The target was a putative toxin-antitoxin system toxin component of the PIN family, from Betaproteobacteria.

Target sequence: MRLVTDTNVVVSGLLWLGNPGRLLEAAALGQVTLYTSPALVAELSATLSTPKLSRPIVRSGLSLGDLLERYLDVAIVVQPVAVPRVVPGDADDDEVLACALAANADLIVSGDKHLLNLGAEHQGVRIVTPSEAVRLIDK

Starting binder sequence: MTLEERKRLFAPVAKPLQRGFVPEVERIIAENAGASKKTIKRLVYAAFMDYLPLREAARERIILN

The two are predicted to dock like this:
């Protein structure tokens, strides 16, 4: 099962575990294939650098580099073939969709109501919450 | 997605990222303290593209097929 996650799911999984953490663990165990892209890696790195996350990161006992490395250890990088001028550095939604299409993903995993409201399926990719994704993995 | 498909896609790309990219990201963030999130994202994206030999991606086309 081939997954792409939005950045907030990754941050939650790295710092607070829960269902997002179960997804990262499943990828590490080879139960699912997690995909990422240069744009999503850049978004994650920038998000982890924000002051909002400084205290949670210190509390984790890990550096930003440690967290990023844990993600990159379990994620496979694909490069979307989309034309760069179309949406350079735009909303995370477009970057997640582009990655999913490039990877031929089965699922996009997001807690973002904006993505979830696109419907149960978008361009052959199913959009689910972290809890829904864990249920699919565990069955 | 099978384990064999994941092995085929995973190994070649992940190794370059472990060797130097993560320290470069930490350097970028330290050297640009106080910069906006958008600025950091742009700098990290450029660094990522420099660290992946995308010109050599023809050799690693296992992902693009």
């Amino acid at each position: 099962m081939r997954l792409v996650t939005d950045t907030n799911v990754v941050v939650s999984g790295l710092l607070w575990l829960g269902n997002p953490g179960r997804l990262l663990e499943a990828a590490a165990l080879g139960q699912v294939t997690l995909y990422t892209s240069p744009a999503l890696v850049a978004e994650l790195s920038a998000t982890l650098s924000t002051p909002k996350l400084s205290r949670p990161i210190v509390r984790s006992g890990l550096s930003l580099g440690d967290l990023l490395e844990r993600y990159l250890d379990v994620a496979i990088v694909v490069q979307p073939v989309a034309v760069p001028r179309v949406v350079p550095g735009d909303a995370d939604d477009d970057e997640v969709l582009a990655c999913a299409l490039a990877a031929n993903a089965d699922l996009i995993v997001s807690g973002d109501k904006h993505l979830l409201n696109l419907g149960a399926e978008h361009q052959g990719v199913r959009i689910v919450t972290p809890s829904e994704a864990v249920r699919l993995i565990d069955k | 997605m099978t384990l064999e498909e994941r092995k085929r896609l995973f190994a070649p790309v992940a190794k370059p990222l472990q060797r130097g990219f993560v320290p470069e990201v930490e350097r970028i963030i330290a050297e640009n303290a106080g910069a906006s999130k958008k600025t950091i994202k742009r700098l990290v994206y450029a660094a990522f593209m420099d660290y992946l030999p995308l010109r050599e991606a023809a050799r690693e086309r296992i992902i693009l097929n």

All structures and outcomes here were computed, with each verdict resting on a predicted interface and none on an assay.

## Mutant 1: P16E and I63V

For the binder carrying P16E and I63V, predicted association with the target was on par with the starting design. Neither position, in helix 1 and helix 2 respectively, made lasting contact with the target before or after, although the binder settled differently. The starting sequence remained the working design.

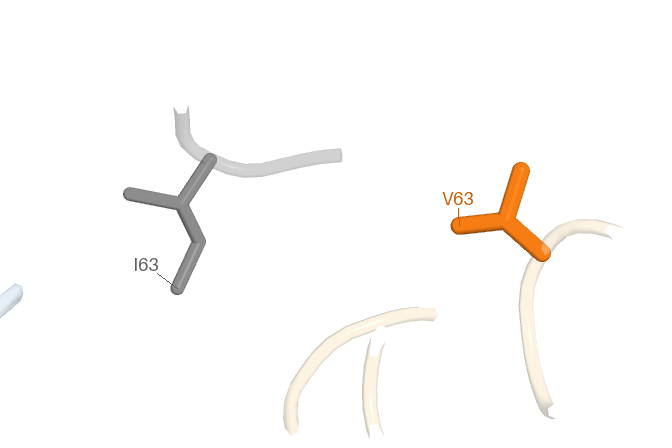
I63V, with the old binder overlaid on the new pose and no target residue near enough to draw; close-ups show old side chains in gray, new ones in orange and target residues in blue. Only one of the repeated predictions is pictured each time, with dashes for its possible hydrogen bonds; a bond that most other predictions lack is treated as absent in the text.

## Mutant 2: F10W and L17M

Here F10W and L17M were examined, and predicted binding was essentially unaffected. In helix 1, F10 had only grazed target I76, whereas the larger W10 lay against it, and M17 reached target L72 in an altered pose. This extra hydrophobic contact brought no evident benefit, and neither change was kept.

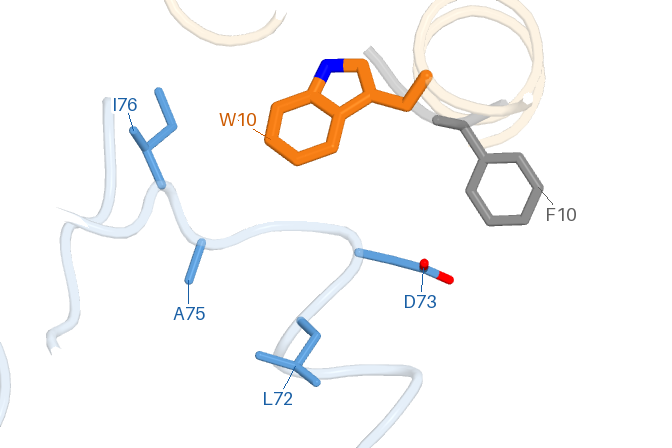
F10W with target L72, D73, A75 and I76, the old binder overlaid on the new pose.

## Mutant 3: L9E

The change L9E tended to leave predicted binding alone. Glutamate gave up the leucine's hydrophobic contact with target I76, and the binder repositioned. That contact appeared dispensable, but the working design retained L9.

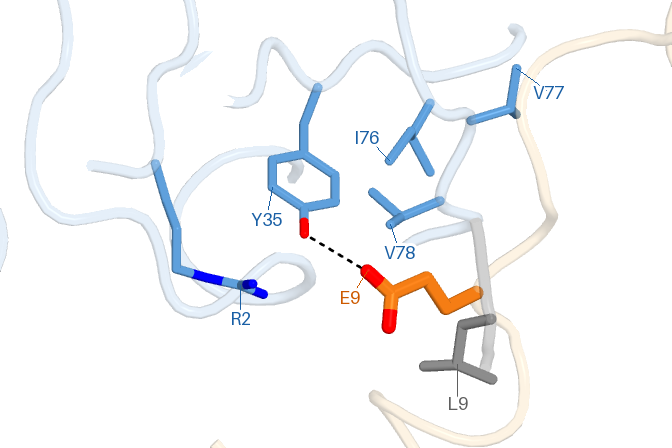
L9E with target R2, Y35, I76, V77 and V78, the old binder overlaid on the new pose.

## Mutant 4: K41A

With K41A, modelled association matched that of the working design. The helix 2 lysine had rested against target A42 and E43 and formed salt bridges with E43 and E95, while alanine touched only A42. The binder moved, and its E26 lost a hydrogen bond to target S63. The salt bridges seemed to add little, perhaps because water competes well for surface charges. The change was not adopted.

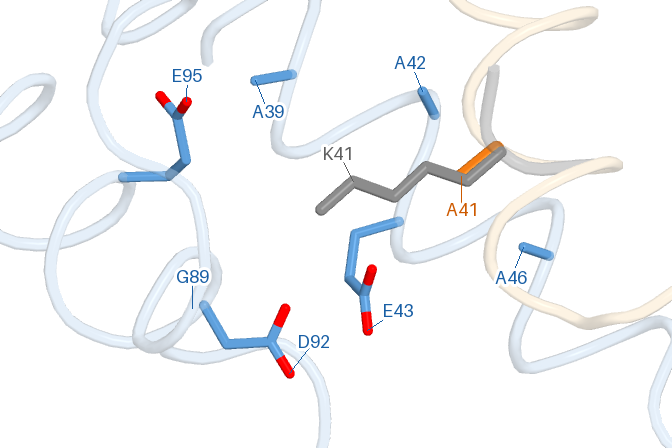
K41A amid target residues including A42, E43, D92 and E95.

## Mutant 5: R6K

When R6K was examined, computed binding was about unchanged. This helix 1 swap preserved the positive charge, and neither side chain engaged the target consistently, although the docking geometry changed. R6 was retained.

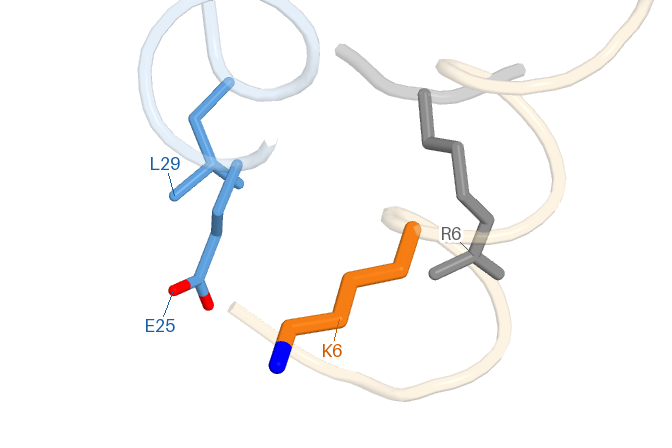
R6K with target E25 and L29, the old binder overlaid on the new pose.

## Mutant 6: K41R and V44I

The pair K41R and V44I had little effect on predicted binding. R41 paired with target E43 and D92 instead of E43 and E95, and also reached A46. I44 covered target A42 and S45, as valine had. In the adjusted pose, binder Q18 met target E69 and binder E26 lost its bond to target S63. These conservative changes largely preserved the local chemistry and were not kept.

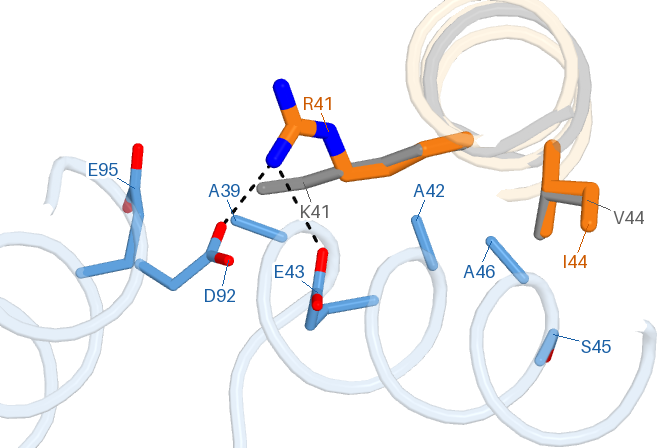
K41R and V44I amid target residues including A42, E43, S45, D92 and E95.

## Mutant 7: L9A and F21N

For the binder carrying L9A and F21N, predicted association was strongly disfavored relative to the working design. It could not be placed reliably on the target, so its contacts were unknown. L9 had touched target I76, and F21 had lain against the hydrophobic V41 and L72. Since L9E was tolerated, replacing the aromatic ring with a small polar amide was the likelier cause, though F21N was not tested alone. Both changes were discarded.

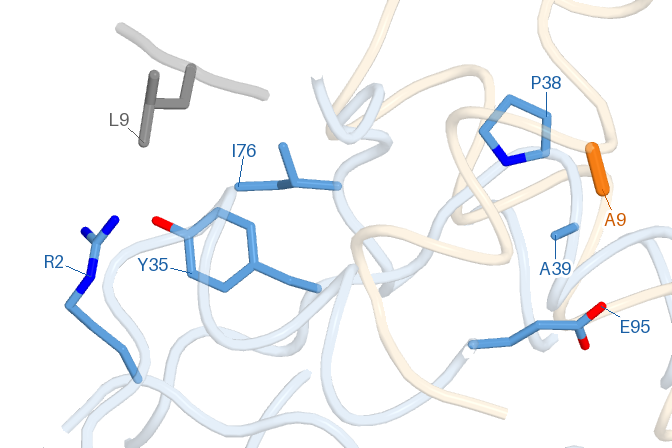
L9A overlaid on the earlier design's pose, with target residues including Y35, P38 and I76.

## Mutant 8: L9E and I29V

Here L9E was examined with I29V, and modelled binding stayed about level. E9 again let go of target I76. Further along helix 1, the shorter V29 still reached target S49 but no longer L64. Both hydrophobic contacts appeared expendable, and the working design stayed the same.

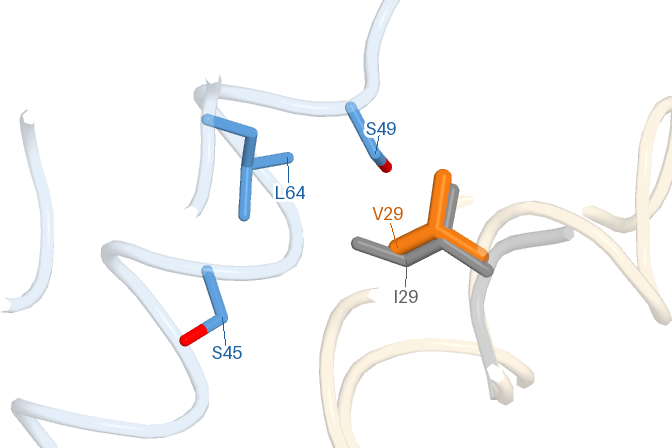
I29V with target S45, S49 and L64.

## Mutant 9: P53T and R59Y

Together, P53T and R59Y improved predicted binding. Neither helix 2 position held a contact with the target, before or after. The binder nevertheless reoriented: its L3 met target I76, and its E4 met T33 and hydrogen-bonded to Y35, while its V22 left target L68. Removing a helix-disrupting proline may have reshaped the scaffold, but the two changes were not separated. Both were carried into the working design.

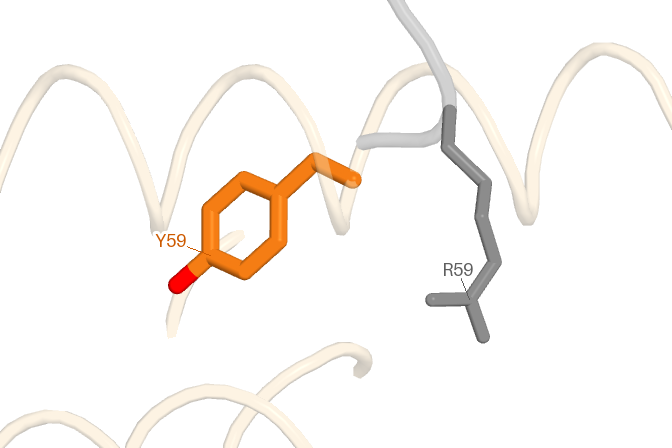
R59Y, with the old binder overlaid on the new pose and no target residue near enough to draw.

## Mutant 10: R19K and K41V

With R19K and K41V, computed association was comparable to that of the working design. R19 had formed a salt bridge with target E69, which K19 only brushed. V41 in the binder kept contact with target A42 but gave up salt bridges to E43, D92 and E95. Binder K7 and Y45 also lost some packing. As with K41A, the charge pairs seemed optional. Neither change was kept.

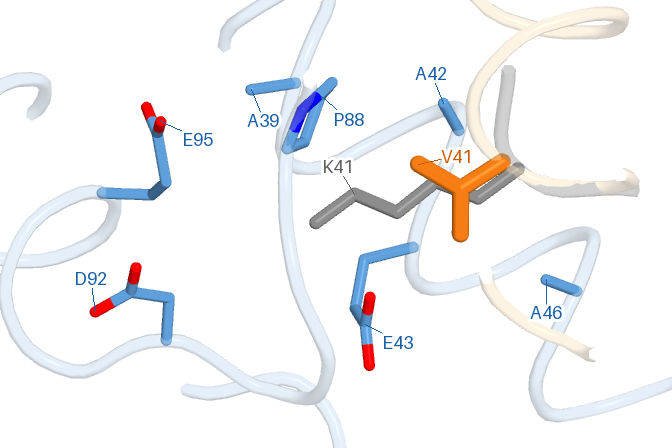
K41V amid target residues including A42, E43, D92 and E95.

## Mutant 11: K7I and V25R

When K7I and V25R were examined, predicted binding fell sharply, and no dependable complex emerged. K7 had hydrogen-bonded to the backbone of target L72 and A75, which an isoleucine side chain cannot do. V25 had sat against target L68, a hydrophobic surface ill suited to a long, charged arginine. Either change could have been responsible, and both were dropped.

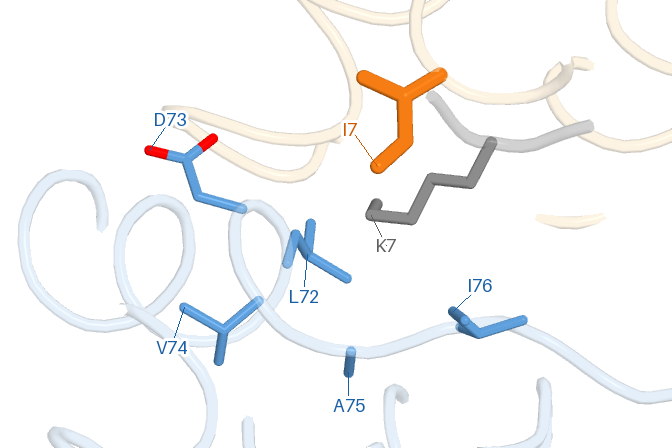
K7I overlaid on the earlier design's pose, with target L72, D73, V74, A75 and I76.

## Mutant 12: E26I and K41W

The combination of E26I and K41W greatly worsened predicted binding, leaving the binder's placement unresolved. Isoleucine could not reproduce the hydrogen bonds from E26 to target S63 and the G65 backbone. Position 41 had tolerated losing its charge, so any harm from tryptophan more plausibly came from its bulk near target A42 and E43. The effects could not be separated, and neither change was kept.

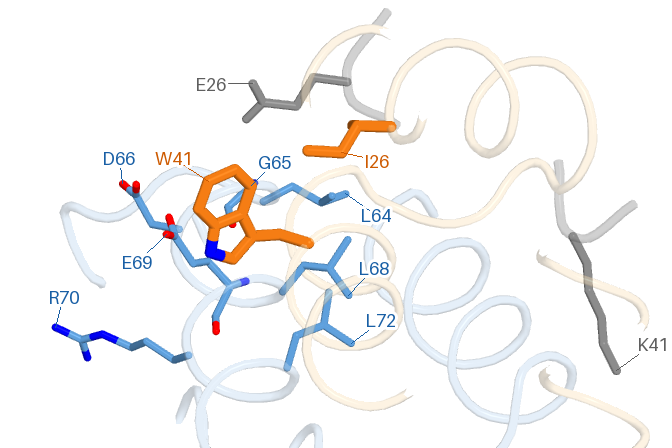
K41W and E26I overlaid on the earlier design's pose, with target residues including L64, G65, L68 and E69.

## Mutant 13: Q18L and K37V

For the binder carrying Q18L and K37V, modelled association was disfavored relative to the working design. L18 traded a hydrogen bond to target D73 for contact with V77. In helix 2, K37 had run along target A46, T47 and T50, bonding to T47 and pairing with E43, whereas the short V37 only skimmed A46 and T50. As the binder moved, its K15 and R19 engaged target D73, but its L3 and E4 lost the contacts gained in mutant 9. The losses apparently outweighed the gains, and the pair was rejected.

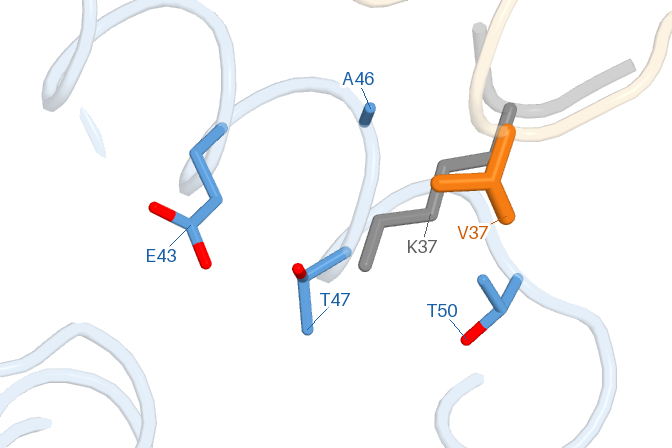
K37V with target E43, A46, T47 and T50.

## Mutant 14: V22F and F48H

Here V22F and F48H were examined, and predicted binding was greatly diminished. F22 added target L68 to the valine's contacts with G65 and E69. F48, in helix 2, had covered target P38, V41, L72 and V77. Histidine kept only V41 of these, turning toward A42 and hydrogen-bonding to S45. Binder L3 and E4 also left their earlier partners. Uncovering the hydrophobic patch was a plausible cause, although crowding by F22 could have contributed. Neither change was kept.

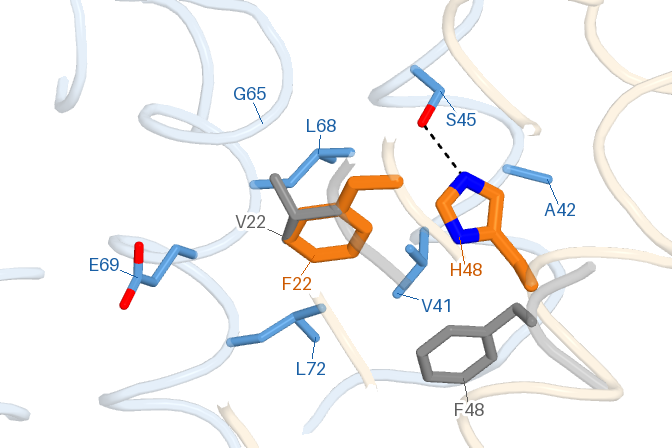
F48H and V22F with target V41, A42, S45, G65, L68, E69 and L72.

## Mutant 15: V22H and K37R

The pair V22H and K37R tended to worsen predicted binding. Like F22, H22 touched target G65, L68 and E69. R37 preserved the bonds to target E43 and T47 but lay less extensively along T47 and T50, and binder K41 lost its salt bridge to E43. Both rings tried at position 22 occurred in poorer mutants, suggesting limited room near G65, though neither was tested alone. The pair was discarded.

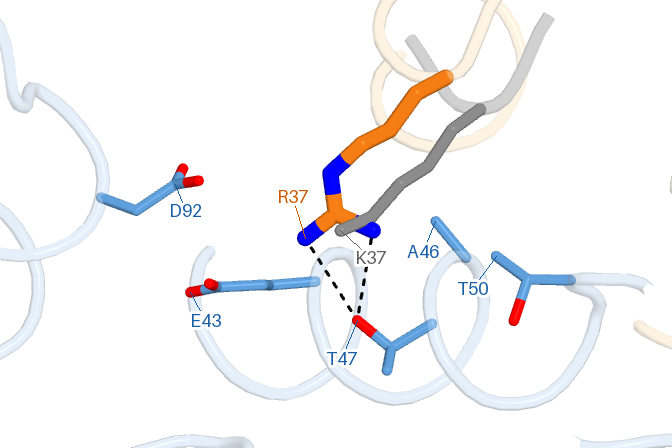
K37R with target E43, A46, T47, T50 and D92.

## Mutant 16: P23A

With P23A, predicted association was favored over the working design. Neither residue engaged the target directly. The neighboring V22 regained target L68, while binder K7 lost side-chain packing against A75 and I76, and F48 lost L72. These exchanges did not clearly explain the gain. Alanine restores the backbone hydrogen bond that proline lacks, and may have regularized helix 1 among the interface residues F21, V22, V25 and E26. P23A joined the working design.

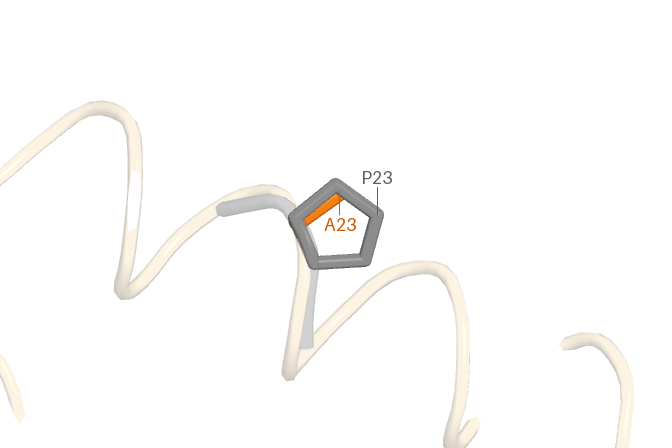
P23A, with no target residue near enough to draw.

## Mutant 17: R19E and E26Q

When R19E and E26Q were examined, computed binding was largely unaffected. E19 replaced the salt bridge to target E69 with a nearby like charge. Q26 stayed against target G65 but lost the hydrogen bonds to its backbone and to S63, while binder Q18 gained contact with E69. Even charge reversal at position 19 was thus tolerated, but neither change was adopted.

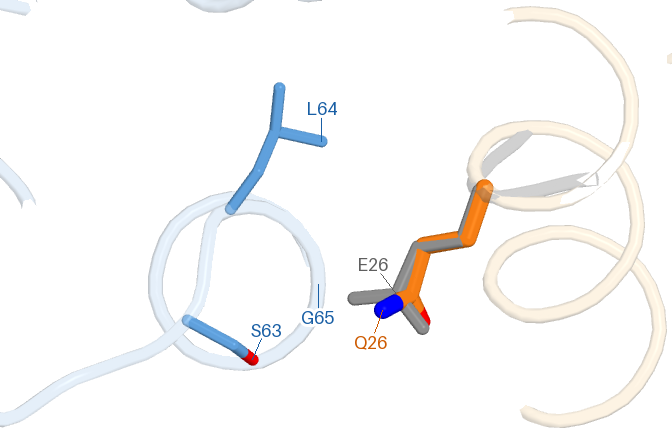
E26Q with target S63, L64 and G65.

## Mutant 18: E26Q

On its own, E26Q tended to leave predicted binding as it was. Glutamine again rested on target G65 without the glutamate's hydrogen bonds. Those bonds therefore seemed unnecessary, and their loss alone was unlikely to explain mutant 12. E26 was retained.

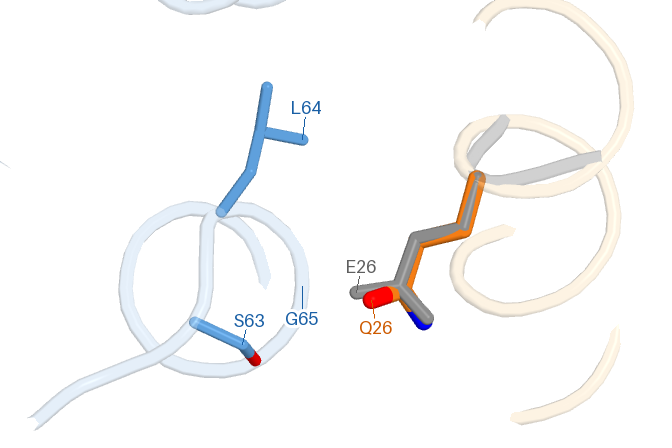
The single change E26Q beside target S63, L64 and G65.

## Mutant 19: E4L and K37F

For the binder carrying E4L and K37F, modelled association was on par with the working design. L4 gave up a salt bridge to target R2 and a hydrogen bond to Y35, touching A28 instead, while binder L3 moved against Y35. F37 lost the bonds to target E43 and T47 but still covered A46, T47 and T50. Because V37 and R37 covered less of this surface and occurred in poorer mutants, coverage may have mattered more than charge. Neither change was kept.

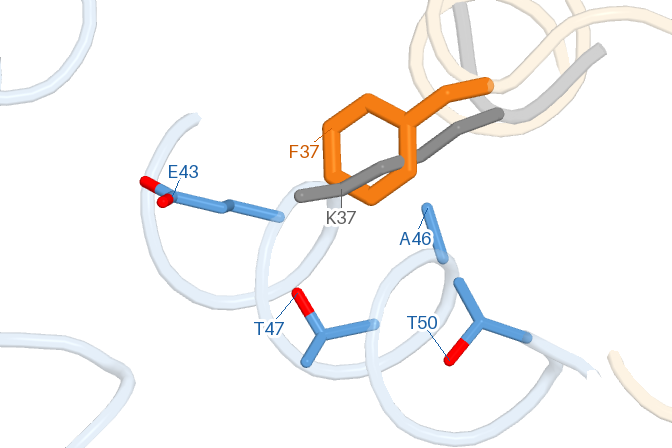
K37F with target E43, A46, T47 and T50.

## Final design and preferences of the target

The best design was mutant 16, which carried P23A, P53T and R59Y. Its predicted binding was far better than that of the starting design, and its interface was modelled with confidence.

Final binder sequence: MTLEERKRLFAPVAKPLQRGFVAEVERIIAENAGASKKTIKRLVYAAFMDYLTLREAAYERIILN

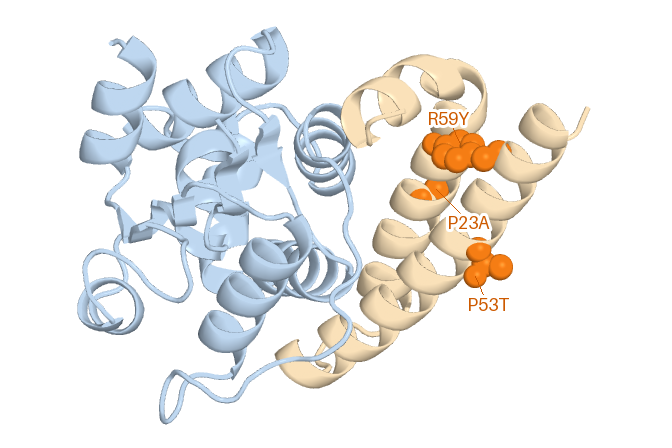
The final complex, with the target in pale blue, the binder in pale orange and side chains that differ from the start as orange spheres.

The predictions favored a hydrophobic center, with aromatic binder residues F21 and F48 over target P38, V41, L72 and V77, and compact V22 and V25 against target G65 and L68. Around it, they favored a side chain at binder position 37 that could lie along target A46, T47 and T50, as lysine and phenylalanine did, and possibly hydrogen-bond donors at positions 7 and 18. These assignments were inferred from paired changes. Binder I40, V44, Y45, M49 and L52 completed the modelled helix 2 face, though of these only V44 was varied.

Charge pairs at binder positions 4, 19 and 41, the hydrogen bonds of E26 and the contact made by L9 could be lost at little predicted cost. The predictions argued, again from paired changes, against polar or charged residues at 21, 25 and 48, rings at 22, and I26 combined with W41. Both predicted gains came from mutants that replaced a helical proline making no direct contact, although the mutant carrying P16E gained nothing. Overall, the predictions favored preserving the hydrophobic face and refining the helices that presented it.